Engineer: The target is immunity protein 35 of a polymorphic toxin system, from Pseudonocardiaceae.

Target sequence: MTDEEREWVAEEAPRMFAVVERDPEFQVAAWGLAFEDSAQVVSEDGTVRMNLQGPESCLHLFRGSELMWLDDVPHVPAACLPDHQVRPG

Starting antibody Fv, each chain numbered sequentially: VH: QVQLVQSGAEVKKPGSSVKVSCKASGGSIRNHAHSWVRQAPGQGLEWMGWIVLLYGAFNYAQKFQGRVIITADESSNTAYMELNSLKSEDTAVYYCAKLANDYEGYDTDIGETWIDIWGQGTMVTVSS VL: DIVLTQTPLSLPVSLGDQASISCRSSQSVLSNHGNIMLHWYLQKPGQSPKLLIYKASNRYSGVPDRFSGSGSGTDFTLKISRVEAEDLGVYFCSQTNRYGDITFGAGTKLELK

Predicted structure:
Amino acid sequence: MTDEEREWVAEEAPRMFAVVERDPEFQVAAWGLAFEDSAQVVSEDGTVRMNLQGPESCLHLFRGSELMWLDDVPHVPAACLPDHQVRPG
Amino acid sequence: QVQLVQSGAEVKKPGSSVKVSCKASGGSIRNHAHSWVRQAPGQGLEWMGWIVLLYGAFNYAQKFQGRVIITADESSNTAYMELNSLKSEDTAVYYCAKLANDYEGYDTDIGETWIDIWGQGTMVTVSS
Amino acid sequence: DIVLTQTPLSLPVSLGDQASISCRSSQSVLSNHGNIMLHWYLQKPGQSPKLLIYKASNRYSGVPDRFSGSGSGTDFTLKISRVEAEDLGVYFCSQTNRYGDITFGAGTKLELK
């Protein structure tokens, strides 16, 4: 696998996102891949598959939810992280 | 009030396909979610899937994945269910259904729905 | 997968009787927004199902007040205070999960003795 091949695949990849809910507790409702004119969305455990015209449609299908784009979450070594908590879903 | 009128009964051979239509009146199919449910003779009700035309969104019950296609056409105000690779156990009455919720406008919230309006049903018989 | 168990499967009655039909779910049917997503349908002979009760206790428009629904958690009941001939048929409970997946109980046939 050349570096050029890897970079081309990375540039062509759909963006990955999570549909998250904060009430009553923070949890992942669904996982998604965003394509130019559609989104593929699966339930948290992967057993239900939905097809949408775009990622923002999730905000209507899962009222009160938010989109969390996962390609914007940096990798940070554990020694550099401040103390914080992520509530289990 | 929305009314749903389905296409007529069909007799099919095993291995073939059927496409049942469901014309809505009294409201646009874009304004609510639609579902399909079937009932084999003398049996209970079995959910097949839903579509929300506004979001280009659909979901199929696992049993029908790969065999069912649920679509809708806004210009004709008609929903469709196509079932492929028919078997004798697919003999059933097929119902189209409108989903309702407590919310107005374009907000569907698929997990907050129930069926409020049913079509009259379409008998599909699969026999050699 | 949420399984709905209806009892009894057959309920013989005389006209004027009170009737009570049970639906038990294998899991909570409470939505993320606090709604009880348990519904009741009646299918009269030769007809499509029709909505009676949605969200456990709300009568659908045009449904007579002799029908009432109740319950919480996983145990739900449909009651008919005085059975009329037009009430005969098969009663189904139903639930909707967070992804819009629907399941039905096996049905309870309300029939004359």

Analyst: All structures and binding effects here come from a prediction model, not from laboratory measurement.

Engineer: What does light p.Tyr99Phe do? That CDR-L3 tyrosine hydrogen-bonds to the backbone of target Ala29 and rests against target Ser43 and Phe62.

Analyst: The prediction is about level, so the starting design remains our template. Phenylalanine loses the hydrogen bond but touches target Ser43, Val48 and Phe62, suggesting the hydroxyl is dispensable.

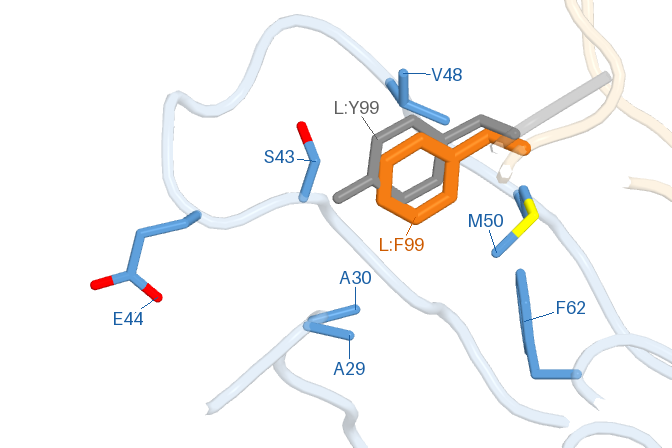
Light p.Tyr99Phe, with the old side chain gray, the new one orange, and target residues including Ala29 and Phe62 blue. Dashes in these pictures mark polar contacts in a single prediction; the description keeps to bonds found in a majority of the models.

Engineer: And heavy p.Tyr55Phe, in CDR-H2? This tyrosine pairs backbones with target Gln53 and lies against Ser57 and His60 on a target helix.

Analyst: That mutant is less likely to bind, by the model, and is dropped. It has no reliable pose to inspect, so I can only infer that this hydroxyl matters.

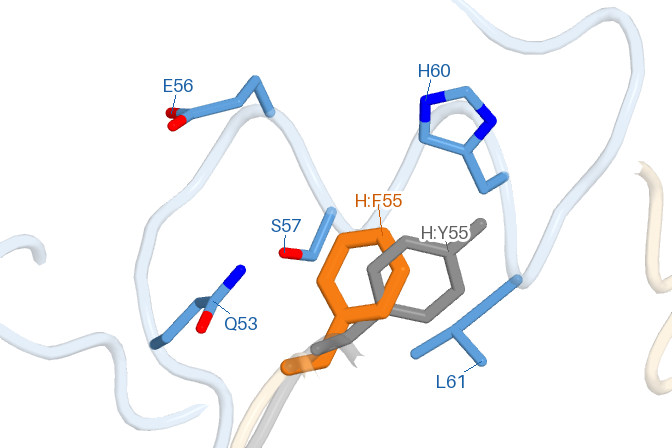
Heavy p.Tyr55Phe laid onto the template's pose, near target Gln53, Ser57 and His60.

Engineer: Heavy Phe58 leans on Asn51 in a target strand, and their backbones hydrogen-bond. What about p.Phe58Tyr?

Analyst: It makes little predicted difference, and phenylalanine stays. Both contacts persist, and the added hydroxyl finds no apparent partner.

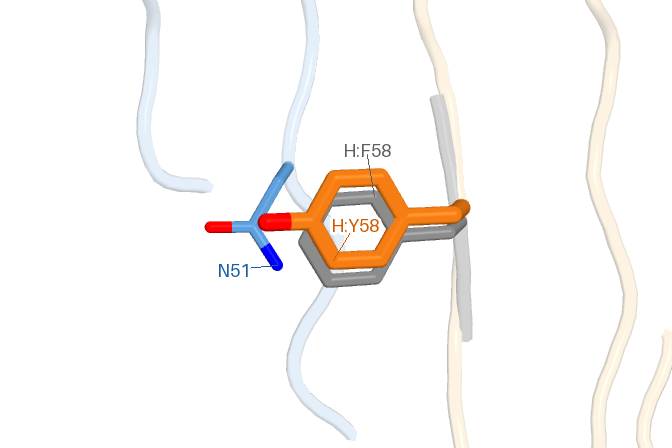
Heavy p.Phe58Tyr beside target Asn51.

Engineer: Heavy p.Gly56Ser adds a side chain where glycine only grazes target Asn51, Leu52 and Gln53. How does it fare?

Analyst: About even, so the template stands. Serine packs against target Asn51 and hydrogen-bonds to its backbone. Neighbouring contacts shift: heavy Phe58 gains a backbone bond to target Arg49, while heavy Leu54 and Tyr55 lose theirs to target Gln53. The gains and losses may cancel.

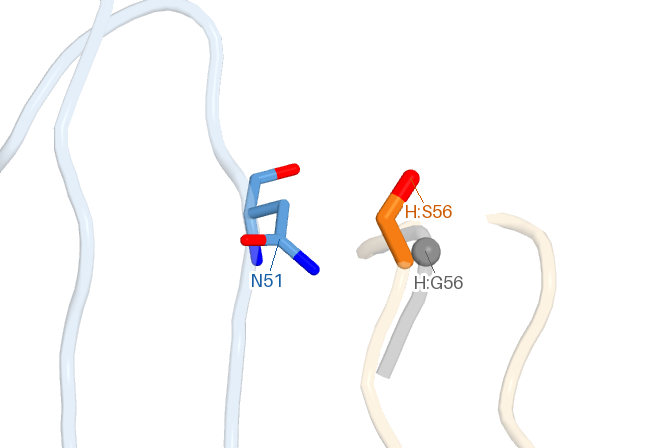
Heavy p.Gly56Ser near target Asn51, with the old binder laid onto the new pose.

Engineer: What if light p.Tyr99Thr replaces the ring lying against target Ser43 and Phe62?

Analyst: It comes out behind in the prediction, so tyrosine stays. The model cannot place this mutant with confidence. Since phenylalanine is tolerated, threonine probably lacks the necessary ring surface.

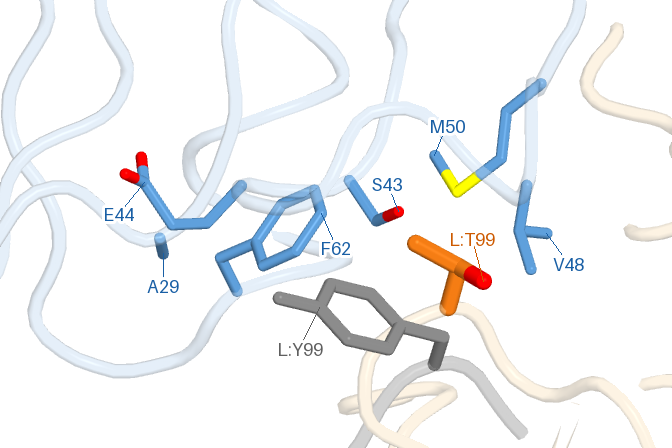
Light p.Tyr99Thr with target Ser43, Val48 and Phe62.

Engineer: In CDR-H3, heavy Tyr103 packs against target Arg63 and hydrogen-bonds to it. How about p.Tyr103Trp?

Analyst: The model sees roughly a tie, and the template is unchanged. Tryptophan trades those contacts for packing against target Leu61, which may compensate.

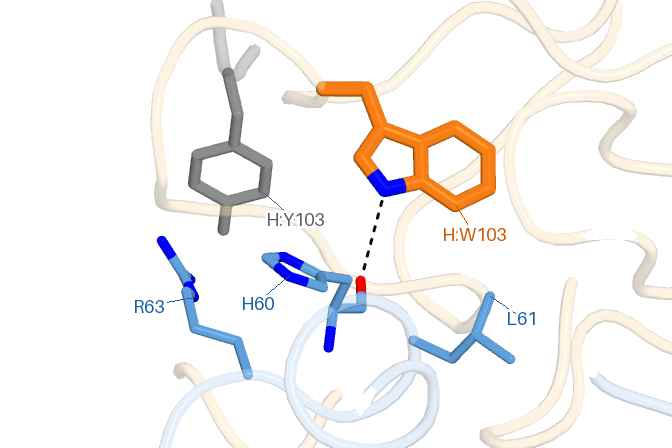
Heavy p.Tyr103Trp with target His60, Leu61 and Arg63.

Engineer: And heavy p.Leu54Pro, where the leucine's backbone hydrogen-bonds to target Gln53?

Analyst: Binding is predicted to be about as likely, so leucine remains. Proline loses the bond and hardly reaches target Gln53, which suggests that bond contributes little.

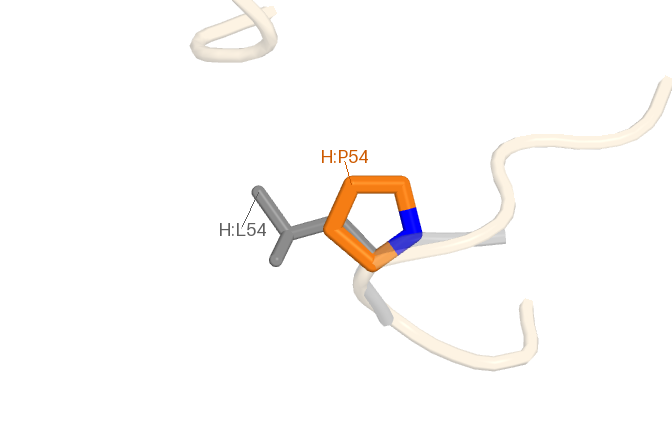
Heavy p.Leu54Pro, with no target residue close enough to draw.

Engineer: Heavy Thr108 just brushes target His60. What happens with p.Thr108Ile?

Analyst: The prediction hardly moves, and threonine is retained. Isoleucine only skims target His60 and Leu61, probably burying too little surface to matter.

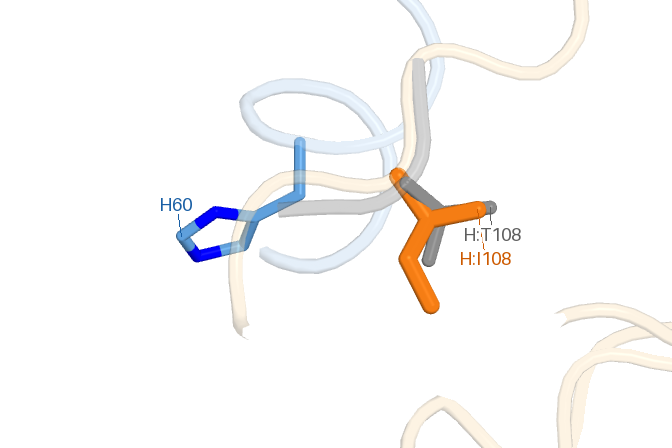
Heavy p.Thr108Ile beside target His60.

Engineer: How does heavy p.Tyr55Thr do, replacing the ring against target Ser57 and His60?

Analyst: It falls behind in the prediction and is set aside, with no dependable pose. Taken with the phenylalanine result, this suggests the site wants a hydroxyl held at the far end of a ring.

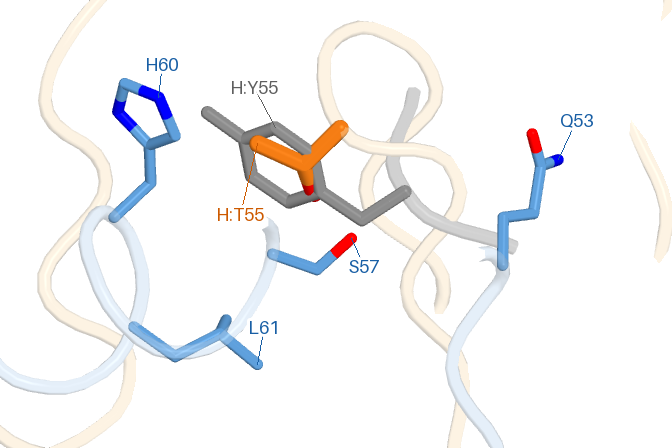
Heavy p.Tyr55Thr with target Gln53, Ser57 and His60.

Engineer: Heavy Asp109 pairs backbones with target His60, and both packs against and forms a salt bridge with target Arg63. What does p.Asp109Phe do?

Analyst: By the model, this mutant is more likely to bind, and it becomes the template. The ring lies across target His60, Leu61, Phe62 and Arg63. Heavy Thr108 now supplies the backbone bond, and heavy Glu112 the salt bridge. The likely gain is broader packing on a partly hydrophobic patch, while neighbours take over the polar contacts.

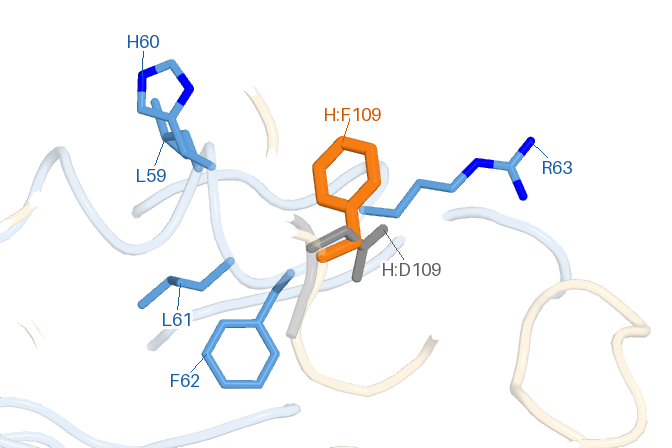
Heavy p.Asp109Phe with target His60, Leu61, Phe62 and Arg63.

Engineer: Light Asp101 scarcely meets target Val48. What about p.Asp101Gln?

Analyst: It comes out ahead in the prediction and joins heavy Phe109 in the template. Glutamine packs against target Val48, and heavy Asn59 gains a hydrogen bond to the backbone of target Arg49. A longer, neutral side chain plausibly suits valine better than a charged one does.

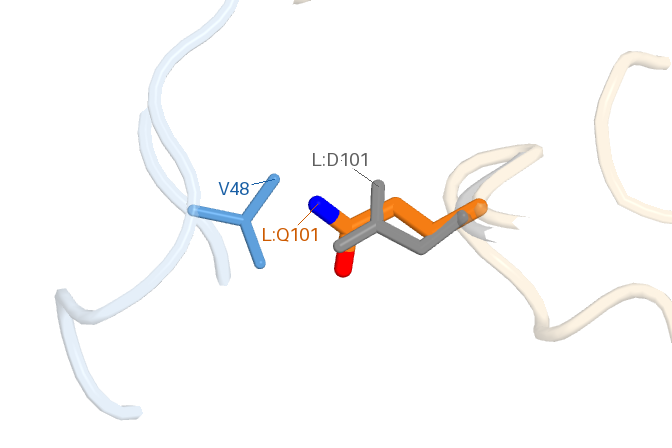
Light p.Asp101Gln beside target Val48.

Engineer: Besides that bond to target Arg49, heavy Asn59 touches target Met50. How does p.Asn59Ser compare?

Analyst: The model finds binding more likely, so this substitution enters the template too. Serine makes the same two contacts, which leaves the gain unexplained.

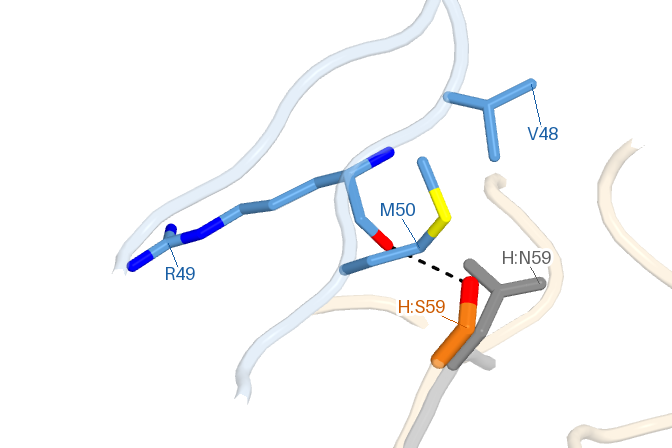
Heavy p.Asn59Ser with target Val48, Arg49 and Met50.

Engineer: Light Tyr99 now bonds to the backbones of target Ala29 and Glu44, and nestles among target Ser43, Val48, Met50 and Phe62. And p.Tyr99Gln?

Analyst: That mutant is far less likely to bind, by the model, and is discarded. Glutamine still touches target Ser43, Val48 and Met50, but loses Phe62 and both hydrogen bonds. Given the earlier phenylalanine and threonine results, the missing aromatic ring is the likeliest cause.

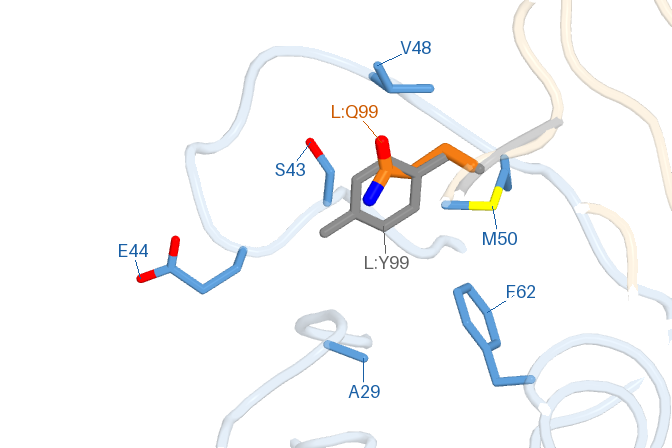
Light p.Tyr99Gln with target Ala29, Glu44, Met50 and Phe62.

Engineer: What does heavy p.Phe58Tyr do on this template, where phenylalanine still contacts target Asn51?

Analyst: It again comes out level and is not carried forward. The backbone bond and packing are unchanged, and neither appears to need a hydroxyl.

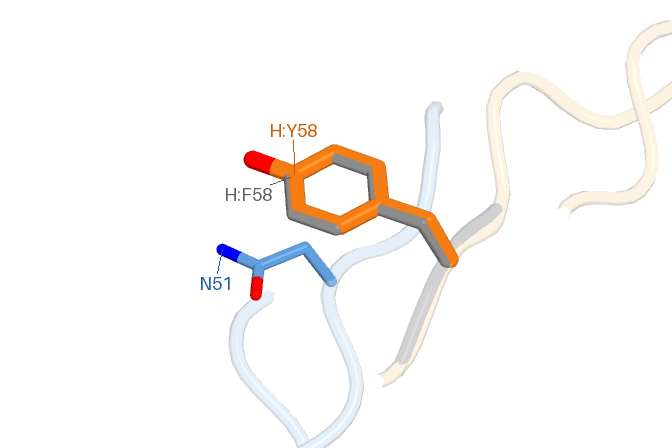
Heavy p.Phe58Tyr next to target Asn51.

Engineer: And heavy p.Phe109Tyr, on the ring spanning target His60 to Arg63?

Analyst: Neither ahead nor behind in the prediction, so phenylalanine stays. Tyrosine covers the same stretch, suggesting the shared ring does the work.

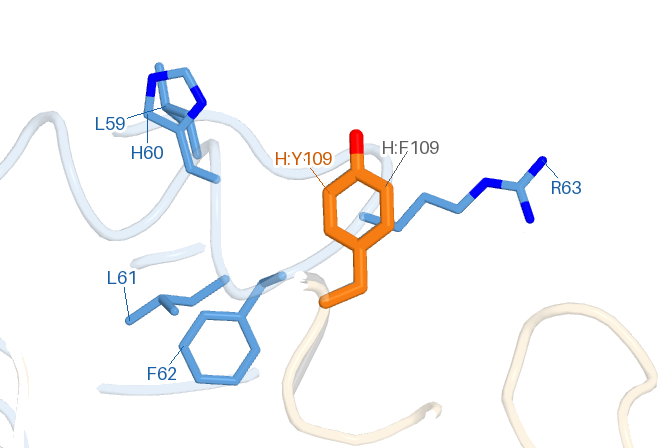
Heavy p.Phe109Tyr with target His60, Leu61, Phe62 and Arg63.

Engineer: Heavy Thr108 now pairs backbones with target His60. What about p.Thr108Val?

Analyst: It is about as likely to bind, by the model, and the template holds. Valine keeps that bond, as one might expect of a contact made by the main chain.

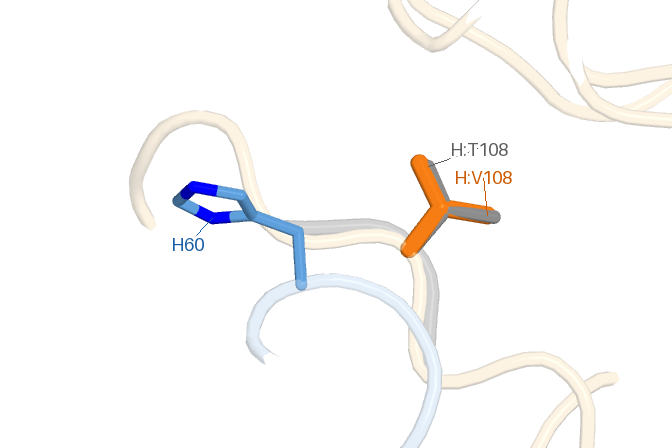
Heavy p.Thr108Val beside target His60.

Engineer: Which design is best overall?

Analyst: The one carrying heavy p.Asp109Phe, light p.Asp101Gln and heavy p.Asn59Ser. It comes out far ahead of the start in the prediction, with a confidently modelled interface.

Final sequence: VH: QVQLVQSGAEVKKPGSSVKVSCKASGGSIRNHAHSWVRQAPGQGLEWMGWIVLLYGAFSYAQKFQGRVIITADESSNTAYMELNSLKSEDTAVYYCAKLANDYEGYDTFIGETWIDIWGQGTMVTVSS VL: DIVLTQTPLSLPVSLGDQASISCRSSQSVLSNHGNIMLHWYLQKPGQSPKLLIYKASNRYSGVPDRFSGSGSGTDFTLKISRVEAEDLGVYFCSQTNRYGQITFGAGTKLELK

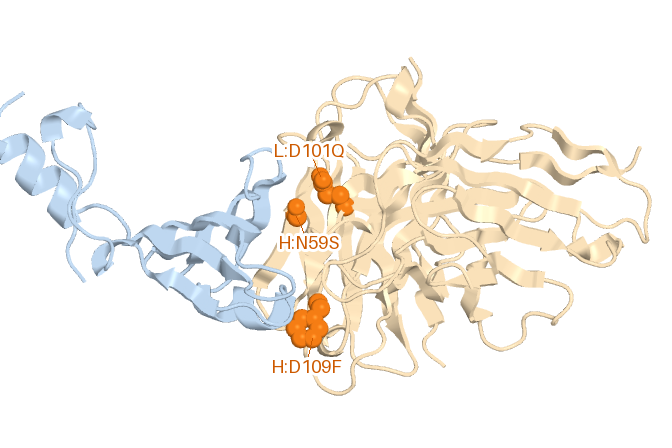
The final complex, with the target pale blue, the binder pale orange and the substituted side chains as orange spheres.

Engineer: So what does this target want from a binder?

Analyst: The predictions favor aromatic rings around target His60 to Arg63. Phenylalanine or tyrosine serves at heavy 109. Light 99 wants a ring against target Phe62: tyrosine, though phenylalanine matches it in the starting design. Heavy 55 prefers tyrosine, which hydrogen-bonds to target His60 in the final model.

Along the target strand from Val48 to Leu52, the model favors glutamine over aspartate at light 101 and serine over asparagine at heavy 59, with heavy 58 pairing backbones. Charged partners complete the interface: heavy Glu112 meets target Arg63 and light Arg98 meets target Glu21, though no mutant tests either.

The substitutions tried at heavy 54, 56, 58, 103 and 108 make little predicted difference. What the predictions advise against is replacing the ring at light 99 with a smaller polar side chain, or taking either the ring or its hydroxyl from heavy Tyr55.